User: What surface of the target does this minibinder cover?

Advisor: It covers a mostly helical face of an ATP-dependent Clp protease adaptor protein from Planctomycetota, where hydrophobic side chains lie among acidic ones. Structures and binding outcomes here all come from computation, not experiment.

User: The target is MPSIGVSVTPELETDTETRLAPLFHVVLVDDQEHTYEYVVEMVSKVFRKSSEVSFRHAVEVDGTGRTILQTCALEVAELKRDQVKSYGGDWRLGSVTSMHAELERAE

The starting binder is AEFDYEEFEKVFKKLIKKISEESRKELRKLFEEFIKRLFKKLGDEITEETIDKLFELFKKRIKKKMENQ

The two are predicted to dock like this:
């Protein structure tokens, strides 16, 4: 079956070939240009997290400077990073820039 | 009717420095108004239990920020 790395097959859960593929963290980086409301909304919509989970991420990035929003294969991580970087500014603060996200290789 | 996040944070920090049951009640009420507004904008309801959990988390984080300044 399936797990032959069928990276090319549909949505399986290709578990064997991907066993050695590296995973990447999508890391949201704090700044002073975005409100809690912005962060919770963006995280909820981009990463499809509940409002509660998104708020916990907002608190974490505010308190520590960063929060890991998702850990996934490189191609998905790049898509998510780009979605964060294109989400838009925060009009509540007059910010015209999106927040920053980085990729970090997971162990 | 727009929520003033800067004023909210200033008031929250001021109240968190006070050591009294009255200030704790004011803090909880202030946080509840904030978090209910936030969840409502996202189309979500929030339970009292969740408000309490997030309140403690938020207080802890704000106190830590104040220590590092």
């Amino acid at each position: 079956m399936p797990s032959i790395g069928v990276s090319v097959t549909p949505e399986l859960e290709t578990d064997t070939e991907t066993r050695l593929a590296p995973l990447f963290h999508v890391v949201l980086v704090d700044d002073q240009e975005h409100t809690y409301e912005y962060v919770v909304e963006m995280v909820s919509k981009v990463f499809r997290k509940s409002s509660e989970v998104s708020f916990r991420h907002a608190v974490e990035v505010d308190g520590t400077g960063r929060t890991i929003l998702q850990t996934c294969a490189l191609e998905v991580a790049e898509l998510k990073r780009d979605q964060v970087k294109s989400y838009g500014g925060d009009w509540r603060l007059g910010s015209v820039t999106s927040m920053h996200a980085e990729l970090e290789r997971a162990e | 009717a727009e929520f003033d996040y800067e004023e909210f944070e200033k008031v929250f920090k001021k109240l968190i420095k006070k050591i009294s049951e009255e200030s704790r009640k004011e803090l909880r009420k202030l946080f509840e108004e904030f978090i209910k507004r936030l969840f409502k904008k996202l189309g979500d309801e929030i339970t009292e239990e969740t408000i309490d959990k997030l309140f403690e988390l938020f207080k802890k984080r704000i106190k830590k920020k104040m220590e590092n300044q």

Each candidate is compared with the parent sequence, the best so far. Does F31I/F39H improve predicted binding?

Advisor: No, it makes predicted binding worse. In helix 2, binder Phe31 rests on target Phe55, and binder Phe39 on target Ser51 and Glu52. The candidate cannot be placed reliably, so lost phenyl-ring packing is only a guess at the cause.

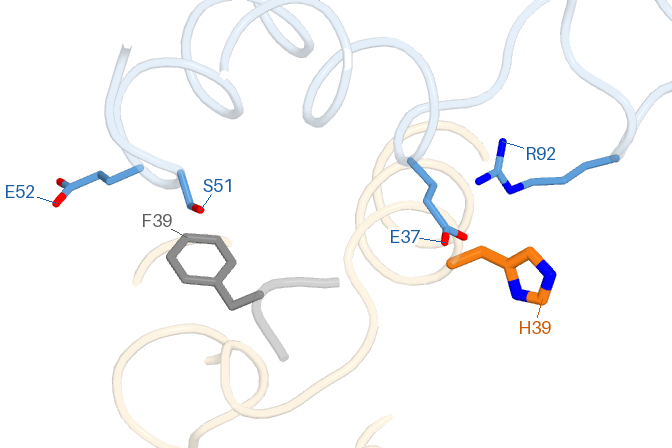
F39H overlaid on the parent's pose, with the old side chain gray, the new one orange, and target Glu37, Ser51, Glu52 and Arg92 blue. In every panel, a dashed line is a polar contact in that particular model; some don't hold up in repeat predictions, and the text doesn't count them.

User: Will the target be bound less tightly after I35T/R37P?

Advisor: Yes, less tightly, by prediction, and the pose is uncertain. Binder Ile35 leans on target Phe55, while binder Arg37 grazes target Glu37. Threonine adds polarity at a greasy contact and proline may disrupt helix 2; either could be responsible.

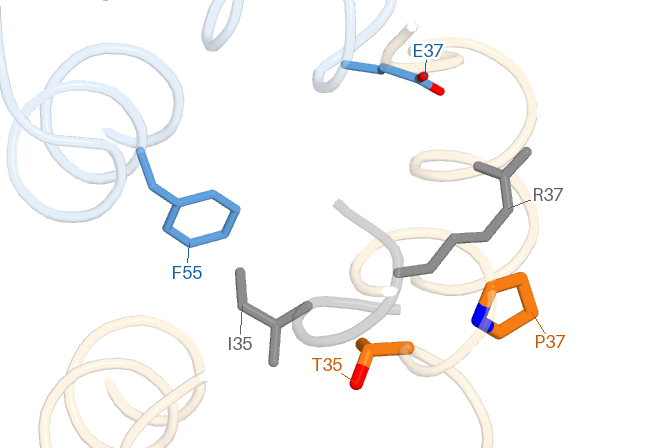
I35T/R37P overlaid on the parent's pose, near target Glu37 and Phe55.

User: If E6I were made, would binding suffer?

Advisor: No, predicted binding actually improves, making this the parent sequence. In helix 1, binder Glu6 hardly reaches target Leu93, whereas isoleucine settles against it. That hydrophobic pairing apparently outweighs binder Phe34 losing contact with target Phe55.

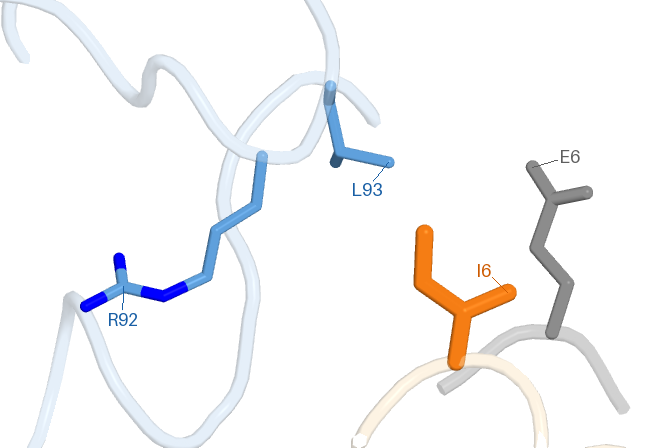
E6I beside target Arg92 and Leu93.

User: Could L54N/R61Q cost the binder some of its grip?

Advisor: No, the modelled grip tightens, and both helix 3 swaps stay. Binder Leu54 touches target Glu52, Phe55 and Arg56; asparagine keeps only Phe55. Binder Gln61 retains arginine's contact with target Val59 and adds Gly63, while binder Phe34 regains target Phe55. Neither swap can be credited alone.

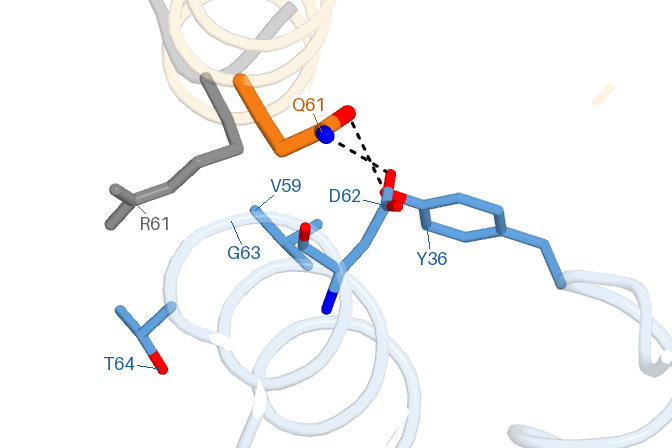
R61Q among target Tyr36, Val59, Asp62, Gly63 and Thr64.

User: Does D44S improve binding?

Advisor: No, predicted binding is far worse, with no dependable pose. Binder Asp44, in a loop, hydrogen-bonds to both the side chain and backbone of target Ser51. Serine, shorter and uncharged, probably cannot replace that carboxylate.

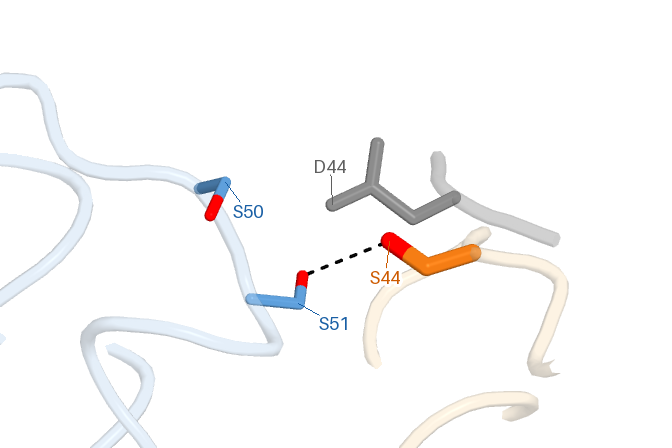
D44S near target Ser50 and Ser51.

User: Will the target be held less tightly after F3L/Y5F/I6L/F31M?

Advisor: Yes, far less tightly in the prediction. Binder Phe3 brushes target Glu37, binder Tyr5 meets target Thr35 and Tyr36, and binder Ile6 and Phe31 cover target Leu93 and Phe55 respectively. The replacements are all hydrophobic, yet no reliable pose emerges, and the cause cannot be isolated.

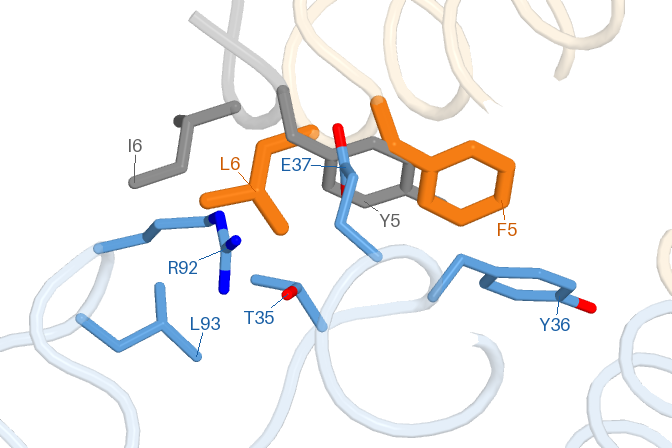
Y5F/I6L with target Thr35, Tyr36, Glu37, Arg92 and Leu93.

User: Would binding suffer with F3I/I35L?

Advisor: Yes, it is expected to suffer. Binder position 3 loses its faint touch on target Glu37, while binder Leu35 still meets target Phe55. Despite new contacts elsewhere, binder Ile6 leaves target Leu93, binder Leu38 leaves target Val40, and binder Glu9 nears the like-charged target Asp62. The altered shapes may shift the fit.

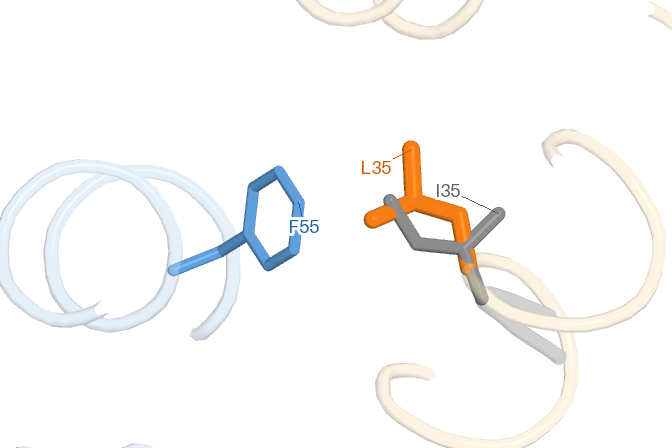
I35L against target Phe55.

User: Could I19G/L38I/D44E/T50I loosen the grip?

Advisor: No, the computed grip tightens, and all four enter the parent sequence. Binder Ile38 keeps leucine's contacts with target Glu37, Val40 and Phe55 and adds Tyr36. Binder Glu44 still hydrogen-bonds to target Ser51, though not its backbone. Binder Ile50, like threonine, touches target Glu52, and position 19 remains outside the interface. Binder Tyr5 gains a hydrogen bond to target Asp62, while binder Ile6 loses target Leu93. Broader hydrophobic coverage may help, but the credit is shared.

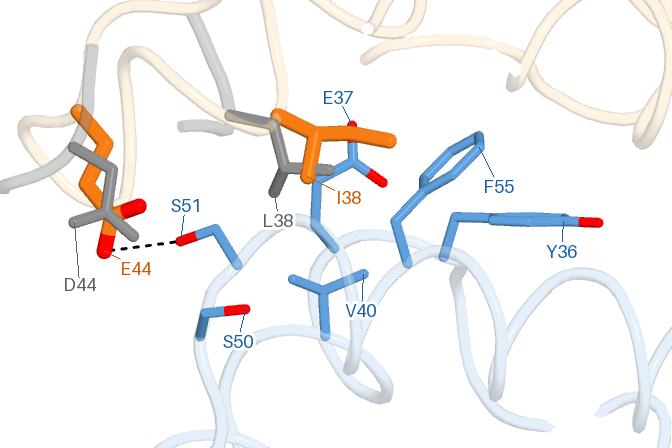
L38I/D44E with target Tyr36, Glu37, Val40, Ser50, Ser51 and Phe55.

User: Does F31Y/K65Y improve binding?

Advisor: No, predicted binding is far worse, and the placement is unreliable. Tyrosine brings a hydroxyl to where binder Phe31 meets target Phe55, and cannot reproduce the salt bridge from binder Lys65 to target Asp62. Both could matter.

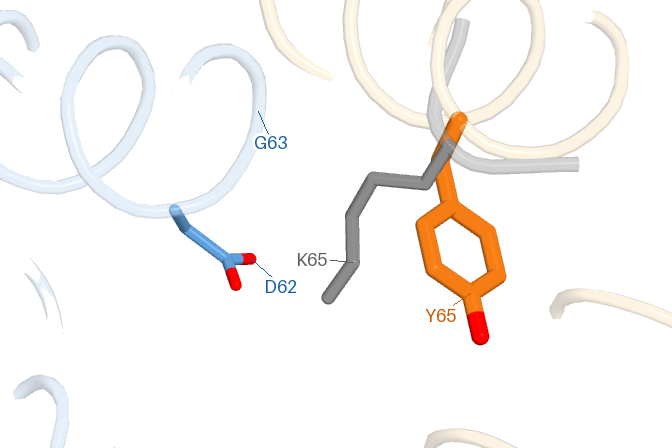
K65Y overlaid on the parent's pose, near target Asp62 and Gly63.

User: Will binding be less tight after E2P/K65R?

Advisor: Yes, the model has it less tight. Binder position 2 moves from target Arg92 to Leu93. Binder Arg65 preserves the salt bridge to target Asp62, but both it and binder Gln61 lose target Gly63. Keeping the charge seems insufficient, though proline may contribute.

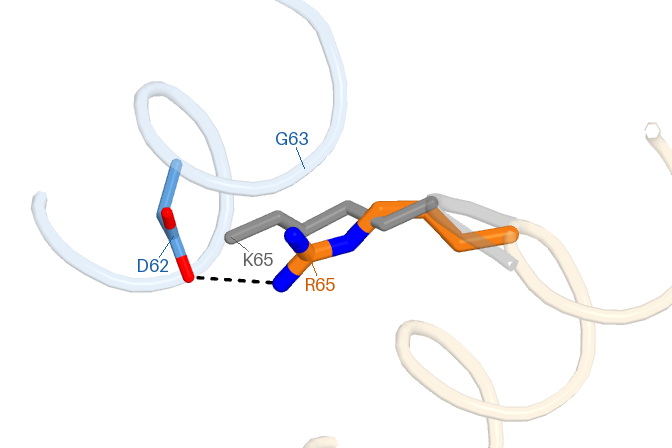
K65R beside target Asp62 and Gly63.

User: If L42F/K65E were made, would binding suffer?

Advisor: Yes, predicted binding suffers greatly. Binder Phe42 touches target Val40 and Glu41 just as leucine does. Binder Glu65, however, replaces the salt bridge to target Asp62 with two neighbouring negative charges. Repulsion is the likelier explanation, although the bulkier ring is not tested separately.

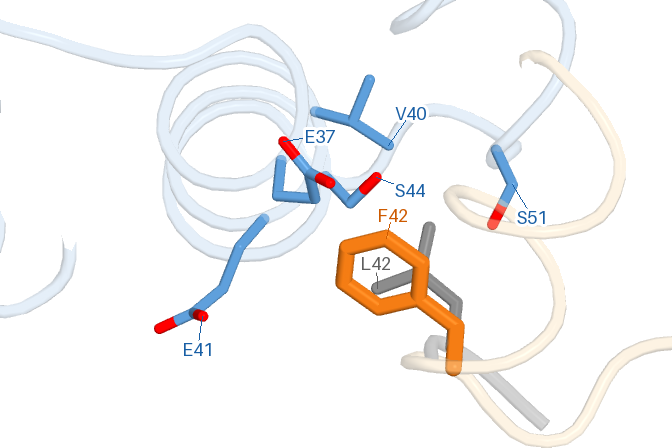
L42F among target Glu37, Val40, Glu41, Ser44 and Ser51.

User: Could E2K/Y5L/E44K/Q61L cost some grip?

Advisor: Yes, the predicted grip loosens sharply, leaving no trustworthy pose. The binder gives up the Tyr5 hydroxyl that bonds to target Asp62 and the Glu44 carboxylate that bonds to target Ser51. Binder position 2 turns positive near target Arg92, and position 61 turns hydrophobic by target Val59. Any combination could account for it.

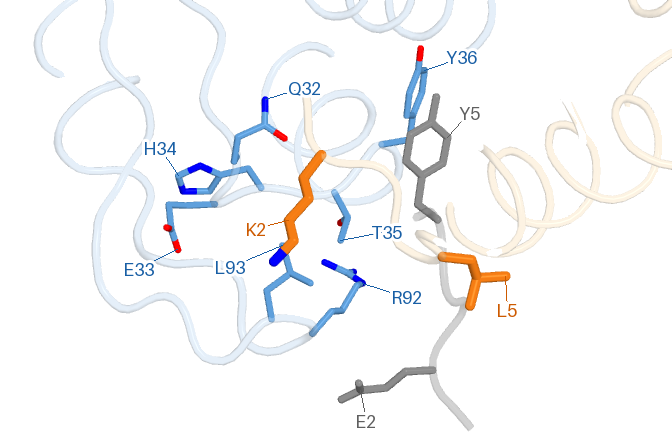
E2K/Y5L overlaid on the parent's pose, with target Gln32 through Tyr36, Arg92 and Leu93.

User: Does F34Y/F58L improve binding?

Advisor: No, computed binding is far worse, without a clear pose. Binder Phe34 lies against target Tyr36 and Phe55, and binder Phe58 against target Val59. An added hydroxyl or a smaller side chain could disturb this hydrophobic cluster.

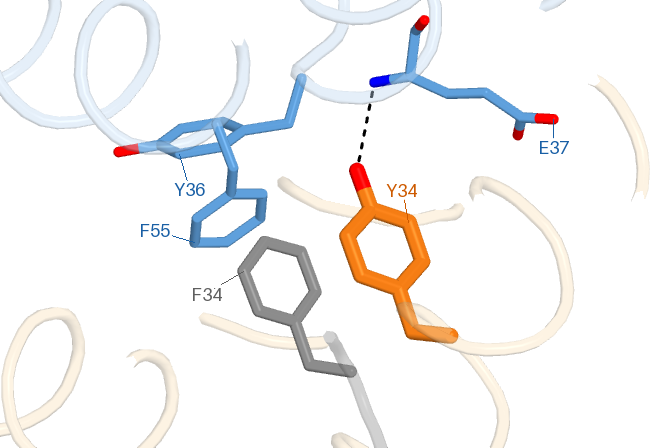
F34Y near target Tyr36, Glu37 and Phe55.

User: Will the target be bound less tightly after F3Q/F34Y?

Advisor: Yes, far less tightly by prediction, again with uncertain placement. Binder Phe3 only skims target Glu37, so suspicion falls on Tyr34, common to both candidates. Its hydroxyl may fit poorly by the target's aromatic rings, though it never appears alone.

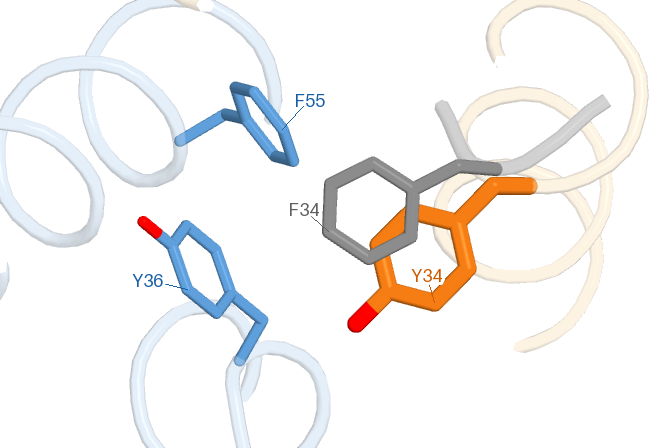
F34Y beside target Tyr36 and Phe55.

User: Would E2N/Q61V make binding suffer?

Advisor: No, modelled binding improves, and both swaps are kept. Binder position 2 trades target Arg92 for Leu93. Binder Val61 drops glutamine's contact with target Gly63 but stays on Val59, a plausible hydrophobic match. Binder Lys53 also reaches target Arg56. These contacts do not clearly explain the gain.

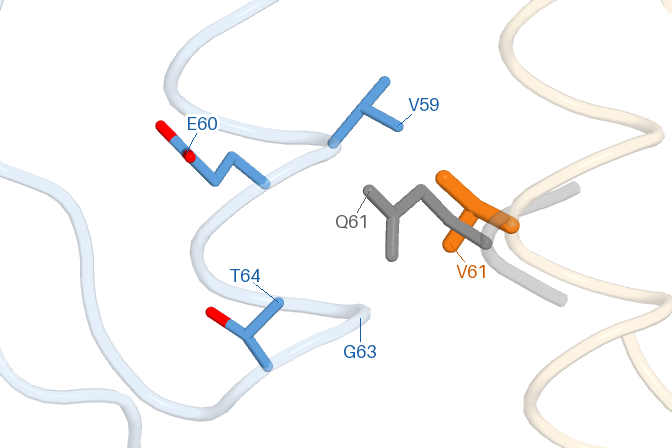
Q61V with target Val59, Glu60, Gly63 and Thr64.

User: Could K41A/K64Q weaken the grip?

Advisor: No, the predicted grip tightens, and both are kept. Binder Lys41 sits near the like-charged target Arg92; alanine removes that charge and nestles against target Glu37. Binder position 64 has no lasting target contact either way. Relieved repulsion is a reasonable inference, though unisolated.

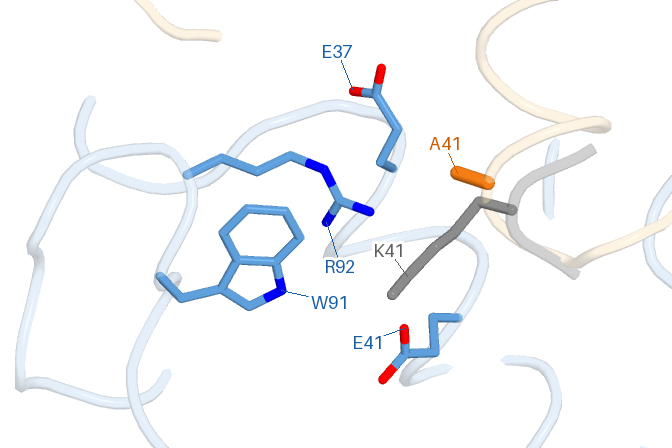
K41A near target Glu37, Glu41, Trp91 and Arg92.

User: Which design comes out best, and what does this target want?

Advisor: That last candidate has a confidently modelled interface and far better predicted binding than the start: ANFDYIEFEKVFKKLIKKGSEESRKELRKLFEEFIKRIFKALGEEITEEIIDKNFELFKKVIKQKMENQ

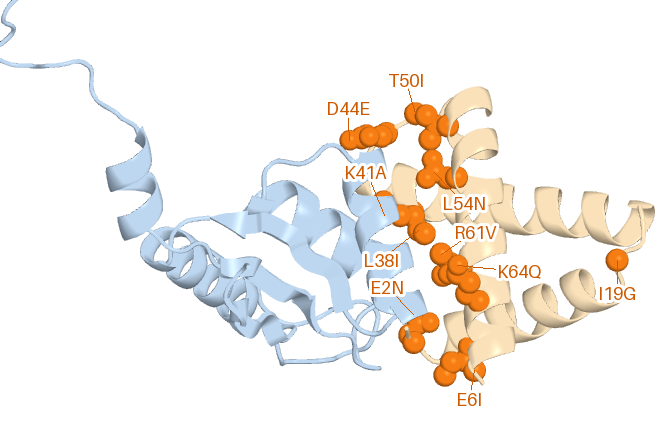
The final complex, with the target pale blue, the binder pale orange, and side chains differing from the start as orange spheres.

The predictions favor a hydrophobic centre over target Tyr36, Val40, Phe55 and Val59, supplied by binder Phe31, Phe34, Ile35, Ile38, Leu42, Phe58 and Val61. Around it, they favor a carboxylate at binder position 44 for target Ser51, binder Tyr5 and Lys65 for target Asp62, and a small neutral residue at binder position 41.

They argue against serine at binder position 44 and, less certainly because those swaps come in groups, against tyrosine at 34, replacing Phe31, and placing like charges beside target Asp62 or Arg92.